The target is the galactitol-specific EIIB component of the PTS system: MKKLNVLVACGAGIATSTVVMKKVEDLFAENNIDANLIQIKIAEAASKQDDADMLISTTVLPTEYKIPAIKAMGFLTGLGVDKLQDEILTKAREIQAQ

The starting binder is a 121-residue nanobody: QVQLVESGGGMVQPGGSLRLSCAASGFTFSDAWMSWVRRAPGKGPEWVSTILDIIGYISYAESVEGRFTISRDNAKNTLYLQMNSLKPEDTALYYCAKDDDESYRAAMAYWGQGTQVTVSS

Here is the predicted structure of the unmutated complex.
């Protein structure tokens, strides 16, 4: 199985990035997705996307990227978590099937 | 219909301050993730800051942290960006932006026309 490289984009000084990282780690472990999660700053996304499969952001982003980019603020609000998890898993499995 | 109108830009010297405003209408402002994004001449868009009041979420790009402060006045449906200690690198067209509530795509869906900030001697 392909090990995914997943960027988790956060703003400077934000404490909630640990929460999102843990929730994505647990989601992938529960669903047998082997992934390397790398916390980055949002400004780094453009330069780091070439070495990654997927981007998960704790906030909205200023542009489209070459890799799939999903907003994960639902993990912070607790709203729409099931659908957010389904979207993340769907994208992860699509990438693995390539 | 979502409308976002930025104002408050201008010319200032390095070290100066400006406060940008964004008048919002057409949606429930108090529930919305609101952001500032900027475009410097010849460059792509750069995320600056995001706020969501209901969970106390505020975040900044590293390049502006400690100098810029995002805030909002929900009674006036207005978003603010207080910019202190301005540098020539902050010269850009500044946009107020709102996410698309109906999509998991991370890119912002709604933008204002922008307000120009120029920092030069």
């Amino acid at each position: 199985m392909k090990k995914l490289n997943v960027l988790v984009a956060c703003g400077a000084g934000i404490a909630t990035s640990t929460v999102v990282m843990k929730k994505v780690e647990d989601l992938f472990a529960e669903n047998n997705i082997d992934a390397n999660l790398i916390q980055i700053k949002i400004a780094e996304a453009a330069s780091k996307q070439d070495d990654a499969d997927m981007l998960i952001s704790t906030t909205v982003l200023p542009t489209e990227y070459k890799i799939p980019a999903i907003k994960a603020m639902g993990f912070l609000t607790g709203l729409g978590v099931d659908k957010l998890q389904d979207e993340i898993l769907t994208k992860a499995r699509e990438i693995q099937a390539q | 219909q979502v409308q976002l109108v930025e104002s408050g830009g201008g010319m200032v010297q390095p070290g100066g301050s400006l406060r940008l405003s964004c008048a919002a209408s057409g949606f429930t402002f108090s529930d919305a993730w609101m952001s500032w994004v900027r475009r410097a001449p010849g460059k792509g868009p750069e995320w600056v800051s995001t706020i969501l009041d209901i969970i106390g979420y505020i975040s900044y790009a590293e390049s502006v942290e400690g100098r810029f402060t995002i805030s909002r006045d929900n009674a006036k449906n207005t978003l603010y960006l207080q910019m202190n200690s301005l540098k020539p690198e902050d010269t850009a067209l500044y946009y107020c932006a709102k996410d698309d509530d109906e999509s998991y795509r991370a890119a912002m869906a709604y933008w204002g026309q922008g307000t120009q900030v120029t920092v030069s001697s």

The site includes the target loops around Gly11 and from Thr58 to Glu64, a strand bearing Lys71, and a helical surface with Met73, Leu76 and Leu84. The nanobody meets it with all three CDRs and several framework residues. Numbering is sequential along each chain, not by an antibody scheme, and all substitutions are in the binder. Structures and binding effects alike are computed, not observed.

## Candidate 1

Tyr57→Phe with Glu102→Arg is expected to lower affinity sharply. Tyr57 in CDR2 originally hydrogen-bonds to target Thr58, while Glu102 in CDR3 has no stable partner. The candidate cannot be placed reliably, so its contacts are unknown.

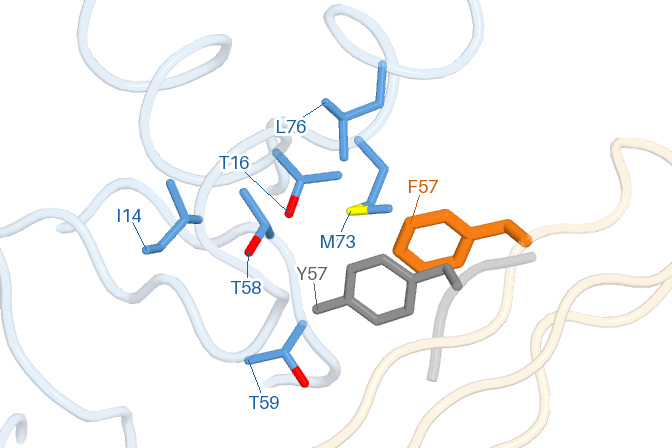
Tyr57→Phe near target Thr58 and Leu76, with the old side chain gray, the new one orange and target residues blue. Only one of the repeated predictions is pictured each time, with dashes for its possible hydrogen bonds; a bond that most other predictions lack is treated as absent in the text.

## Candidate 2

With Glu102→Arg alone, the binder is predicted to fall far short of the running best, still the starting design. Again no reliable pose emerges. This charge reversal could account for candidate 1 by itself, although direct contacts do not explain it.

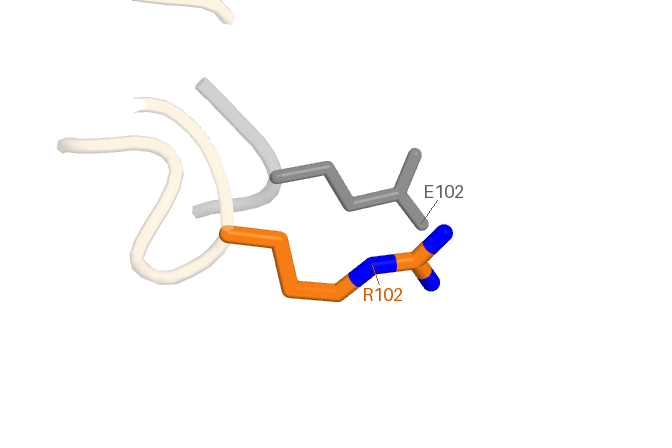
Glu102→Arg, with no target residue near enough to draw.

## Candidate 3

If we introduce Trp33→Glu and Ser59→Glu, we see much tighter predicted binding. In CDR1, position 33 trades packing against target Met73 for a salt bridge to Lys71 and a hydrogen bond to Thr59. In CDR2, where serine only grazed the target, Glu59 hydrogen-bonds to target Thr16 and the Gly13 backbone.

These polar pairings plausibly outweigh a lost salt bridge between binder Glu62 and target Lys41, though their shares cannot be separated. Both substitutions are carried forward.

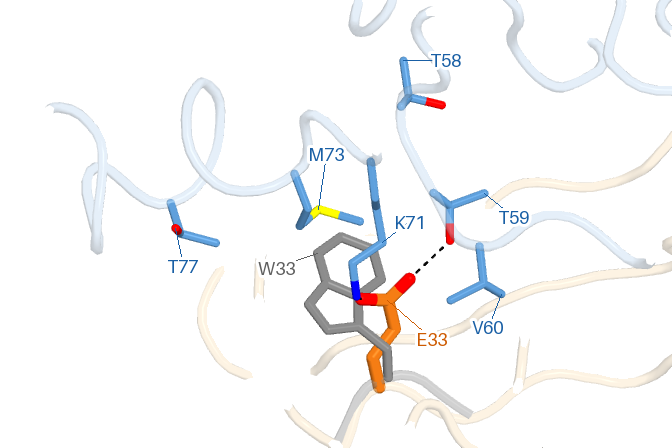
Trp33→Glu with target Thr59, Lys71 and Met73.

## Candidate 4

Tyr57→Phe with Met108→Pro, compared with the running best, produces tighter modelled binding. Phe57 gives up the hydrogen bond to target Thr58 but still lies against Thr16, Thr59, Met73 and Leu76. Pro108 contacts target Val60 as methionine did, and may stiffen CDR3. The contacts do not clearly explain the gain. Both substitutions are kept.

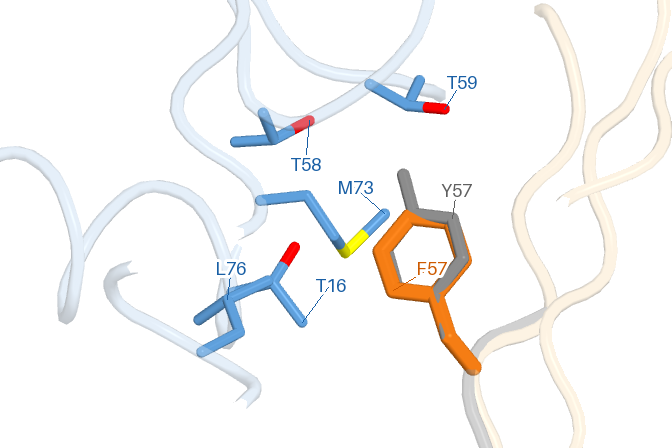
Tyr57→Phe with target Thr16, Thr58, Met73 and Leu76.

## Candidate 5

As a result of Glu33→Asp and Leu52→Asn, much predicted affinity is lost. The shorter Asp33 keeps the salt bridge to target Lys71 but loses the Thr59 hydrogen bond. In CDR2, polar Asn52 only brushes target Met73, against which leucine packed. Either loss could be responsible.

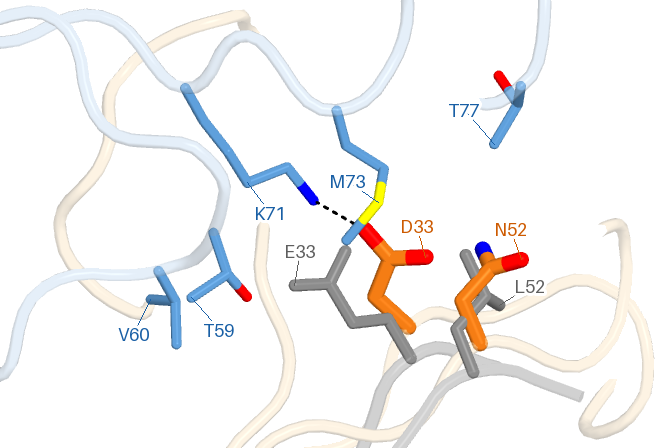
Glu33→Asp and Leu52→Asn with target Thr59, Lys71 and Met73.

## Candidate 6

Thr50→His with Leu52→Val is expected to reduce affinity greatly. These CDR2 positions keep their respective target partners, Thr59 and Met73. However, binder Glu33 and Phe57 both lose contact with target Thr59, suggesting that the larger histidine may crowd its neighbours.

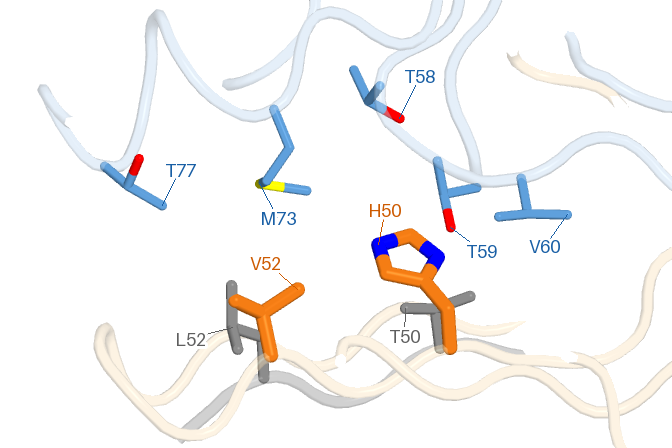
Thr50→His and Leu52→Val with target Thr59 and Met73.

## Candidate 7

With Tyr104→His in place, the binder is predicted to match the running best. This CDR3 residue retains its backbone hydrogen bond to target Lys71 and its packing against Lys83 and Leu84. An added hydrogen bond to target Glu87 brings no evident benefit, and tyrosine stays.

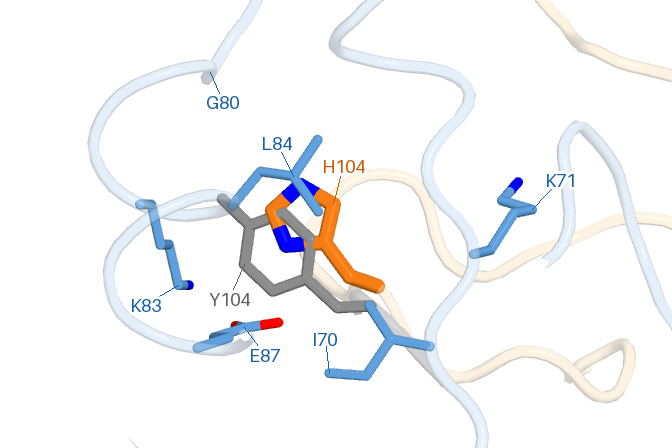
Tyr104→His with target Lys71, Lys83, Leu84 and Glu87.

## Candidate 8

Introducing Tyr104→Val and Arg105→Asn gives looser computed binding. Val104 keeps the backbone bond and touches target Ile70, Leu84 and Glu87, but no longer Lys83. Binder position 105 remains peripheral, while framework Val37 loses target Pro62. A flat ring at 104 may cover the helix better, though that change is not isolated.

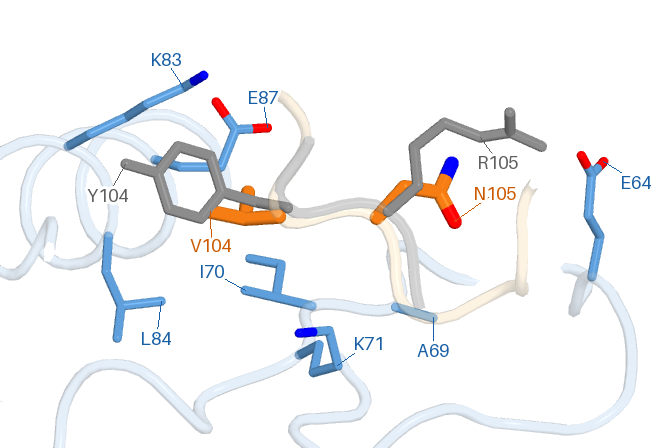
Tyr104→Val and Arg105→Asn with target Ile70, Lys83, Leu84 and Glu87.

## Candidate 9

Leu52→Val with Asp99→Tyr produces far looser predicted binding than the running best. Val52 still meets target Met73. In CDR3, Tyr99 rests against target Val60 and Lys71 but forfeits aspartate's salt bridge to that lysine. The lost charge pair is a plausible cause, although Val52, shared with candidate 6, may contribute.

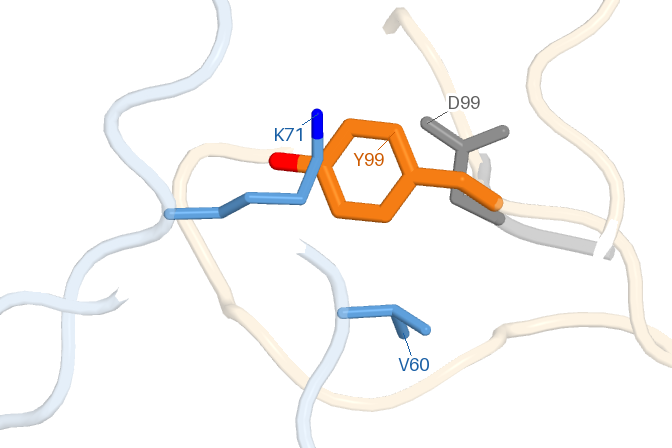
Asp99→Tyr with target Val60 and Lys71.

## Candidate 10

As a result of Ser35→Phe, modelled affinity is lost. The CDR1 serine scarcely reaches target Val60, whereas phenylalanine packs against it. Packing disappears between binder Glu33 and target Lys71, and between binder Val37 and target Pro62, so the added bulk probably disturbs the surrounding fit.

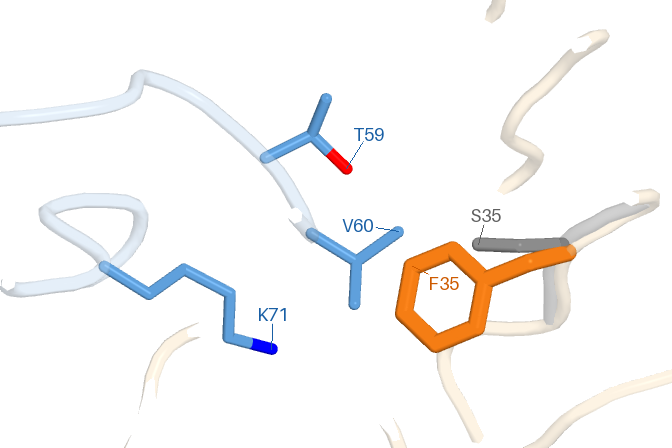
Ser35→Phe with target Thr59, Val60 and Lys71.

## Candidate 11

Glu33→His with Phe57→Trp is expected to lower affinity severely. No dependable pose is found. Histidine removes a negative charge paired with target Lys71, and tryptophan may be too large beside target Met73 and Leu76, but neither explanation is tested alone.

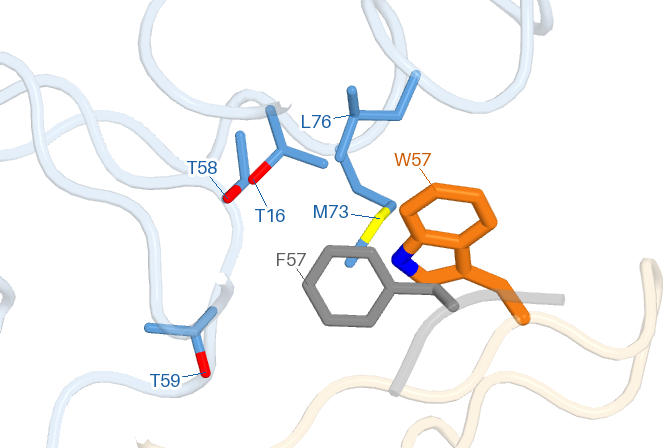
Phe57→Trp with target Thr16, Met73 and Leu76.

## Candidate 12

With Glu59→Ser and Pro108→Ile, the binder is predicted to equal the running best. Ser59 loses glutamate's hydrogen bonds to target Thr16 and the Gly11 backbone, while Ile108 maintains contact with target Val60. Binder Glu33 and Thr50 also lose hydrogen bonds to target Thr59. The contacts leave this tolerance unexplained, and neither substitution is kept.

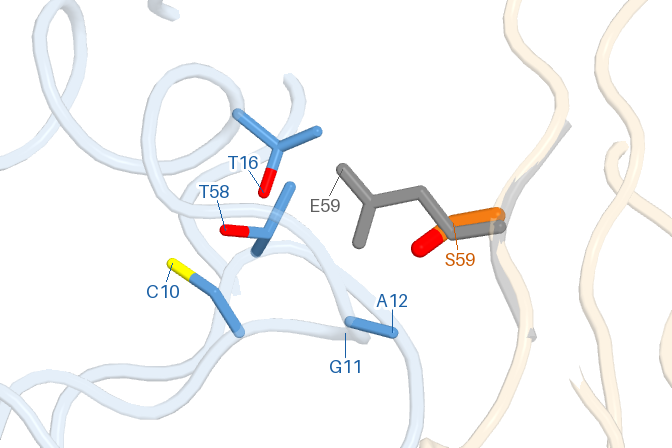
Glu59→Ser with target Gly11, Ala12 and Thr16.

## Candidate 13

If we introduce Ile55→Asn and Arg105→Thr, we see much looser computed binding. Ile55 in CDR2 covers target Leu76 and Thr77; asparagine hydrogen-bonds to the Thr77 backbone but leaves Leu76. Binder position 105 makes only glancing contact in either form, so lost hydrophobic packing seems the likelier cause.

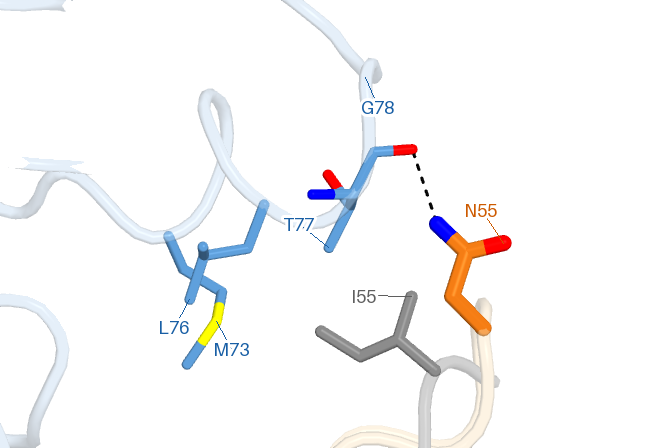
Ile55→Asn with target Leu76 and Thr77.

## Candidate 14

Glu33→Trp with Phe57→Tyr, compared with the running best, produces far weaker predicted binding. Both restore starting residues, and no reliable pose results. Tryptophan cannot replace glutamate's salt bridge to target Lys71, which fits a role for that pairing in candidate 3.

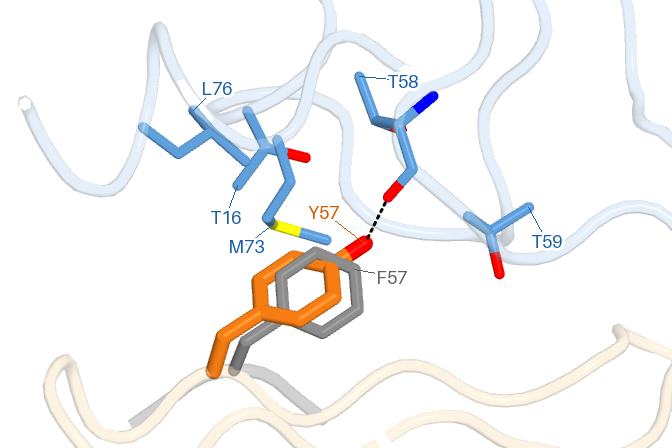
Phe57→Tyr with target Thr58, Met73 and Leu76.

## Candidate 15

As a result of Ile55→Met and Tyr104→Ile, expected affinity drops steeply. The binder cannot be confidently positioned. A flexible chain replaces the branched one against target Leu76 and Thr77, and the ring against target Lys83 and Leu84 is removed. Either shape change could matter.

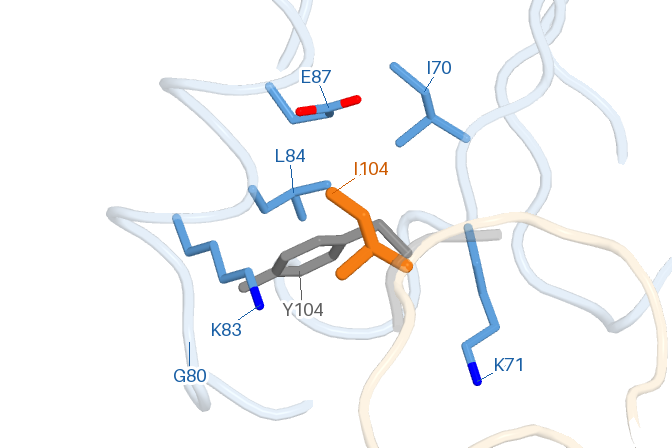
Tyr104→Ile with target Lys83, Leu84 and Glu87.

## Candidate 16

Glu59→Ile is expected to lower affinity greatly. The side-chain hydrogen bonds to target Gly11 and Thr16 become impossible, and the pose is uncertain. Since serine is tolerated in candidate 12, the likelier problem is a branched hydrophobic group beside the loop's polar backbone.

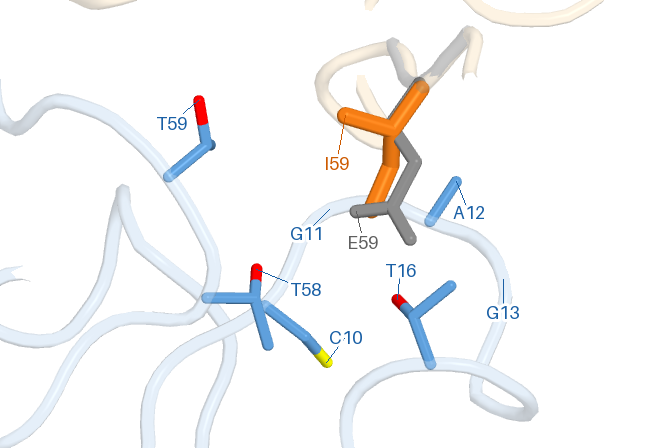
Glu59→Ile, laid onto the earlier design's pose, with target Gly11, Gly13 and Thr16.

## Candidate 17

With Ala107→Val in place, the binder is predicted to outbind the running best. Alanine in CDR3 contacts only target Thr63, while valine also reaches Glu64, and binder Glu33 gains packing against target Met73. The two extra methyl groups probably fill spare room along the loop. Val107 is carried forward.

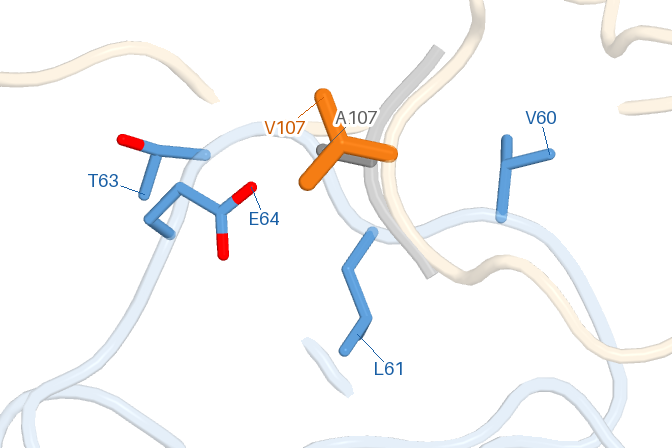
Ala107→Val with target Thr63 and Glu64.

## Candidate 18

Introducing Phe57→Tyr and Asp101→Glu leaves modelled binding about steady. Tyr57 keeps its packing and regains the hydrogen bond to target Thr58, and the previously unengaged binder position 101 reaches target Leu79. Binder Glu59 exchanges its bonds to target Gly11 and Thr16 for one to Gly13, perhaps offsetting these gains. Neither substitution is kept.

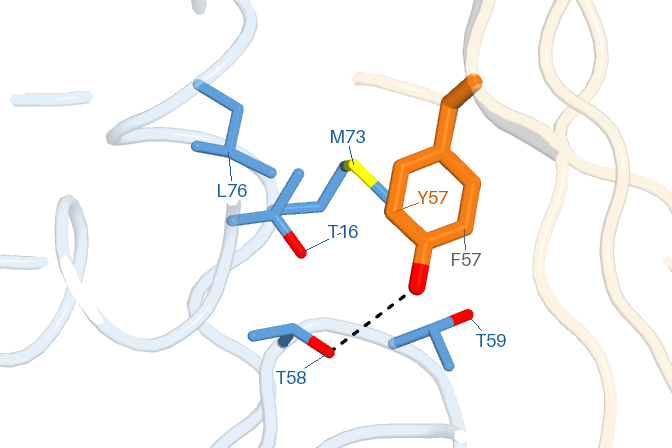
Phe57→Tyr with target Thr16, Thr58 and Met73.

## Candidate 19

Glu59→Asp with Tyr104→Phe produces predicted binding equivalent to the running best. Asp59 loses target Thr16 but hydrogen-bonds to the backbone of Gly11, Ala12 and Gly13. Phe104 preserves tyrosine's contacts, suggesting that the hydroxyl is dispensable. The running best is unchanged.

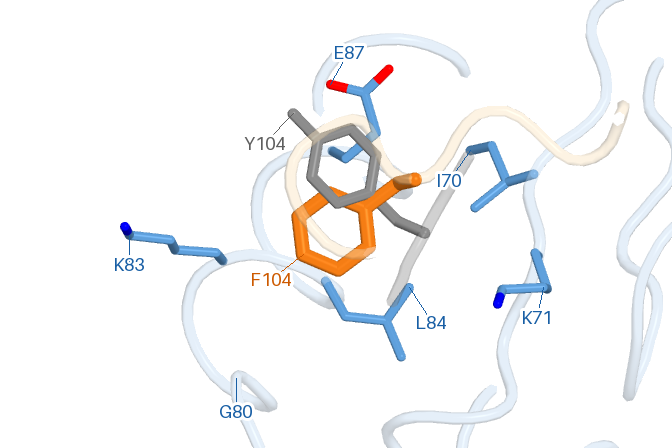
Tyr104→Phe with target Lys71, Lys83, Leu84 and Glu87.

## Final design

The overall best is candidate 17: QVQLVESGGGMVQPGGSLRLSCAASGFTFSDAEMSWVRRAPGKGPEWVSTILDIIGFIEYAESVEGRFTISRDNAKNTLYLQMNSLKPEDTALYYCAKDDDESYRAVPAYWGQGTQVTVSS

It carries Trp33→Glu, Tyr57→Phe, Ser59→Glu, Ala107→Val and Met108→Pro. It is predicted to bind far better than the starting design, through a confidently modelled interface.

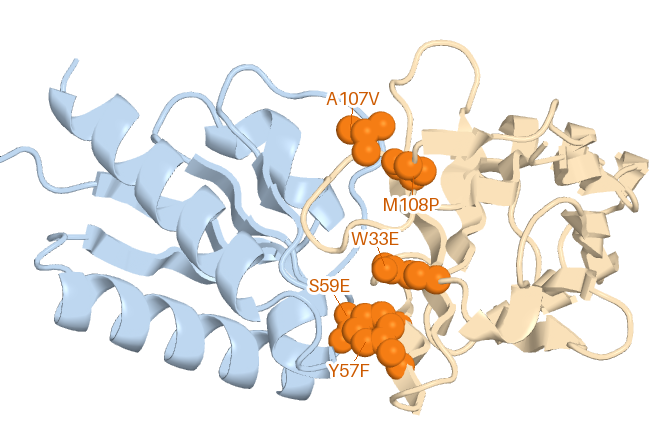
The final complex, with the target pale blue, the binder pale orange and the substituted side chains as orange spheres.

## What the predictions favor

The predictions favor acidic binder residues, Glu33 and Asp99, around target Lys71, and hydrophobic Leu52, Ile55 and Phe57 over target Met73 and Leu76, with tyrosine also tolerated at 57. In CDR3 they favor a ring at 104 (tyrosine, phenylalanine or histidine), valine at 107, and proline or isoleucine at 108. Binder position 59 accepts glutamate, aspartate or serine. Binder Thr50 hydrogen-bonds to target Thr59, and the untested framework residues Val37, Pro45 and Trp47 surround target Pro62.

Single substitutions argue against arginine at binder position 102, isoleucine at 59 and phenylalanine at 35. Paired substitutions argue, less decisively, against replacing Glu33 or Asp99, enlarging Thr50, altering Leu52 or Ile55, placing tryptophan at 57, or removing the ring at 104.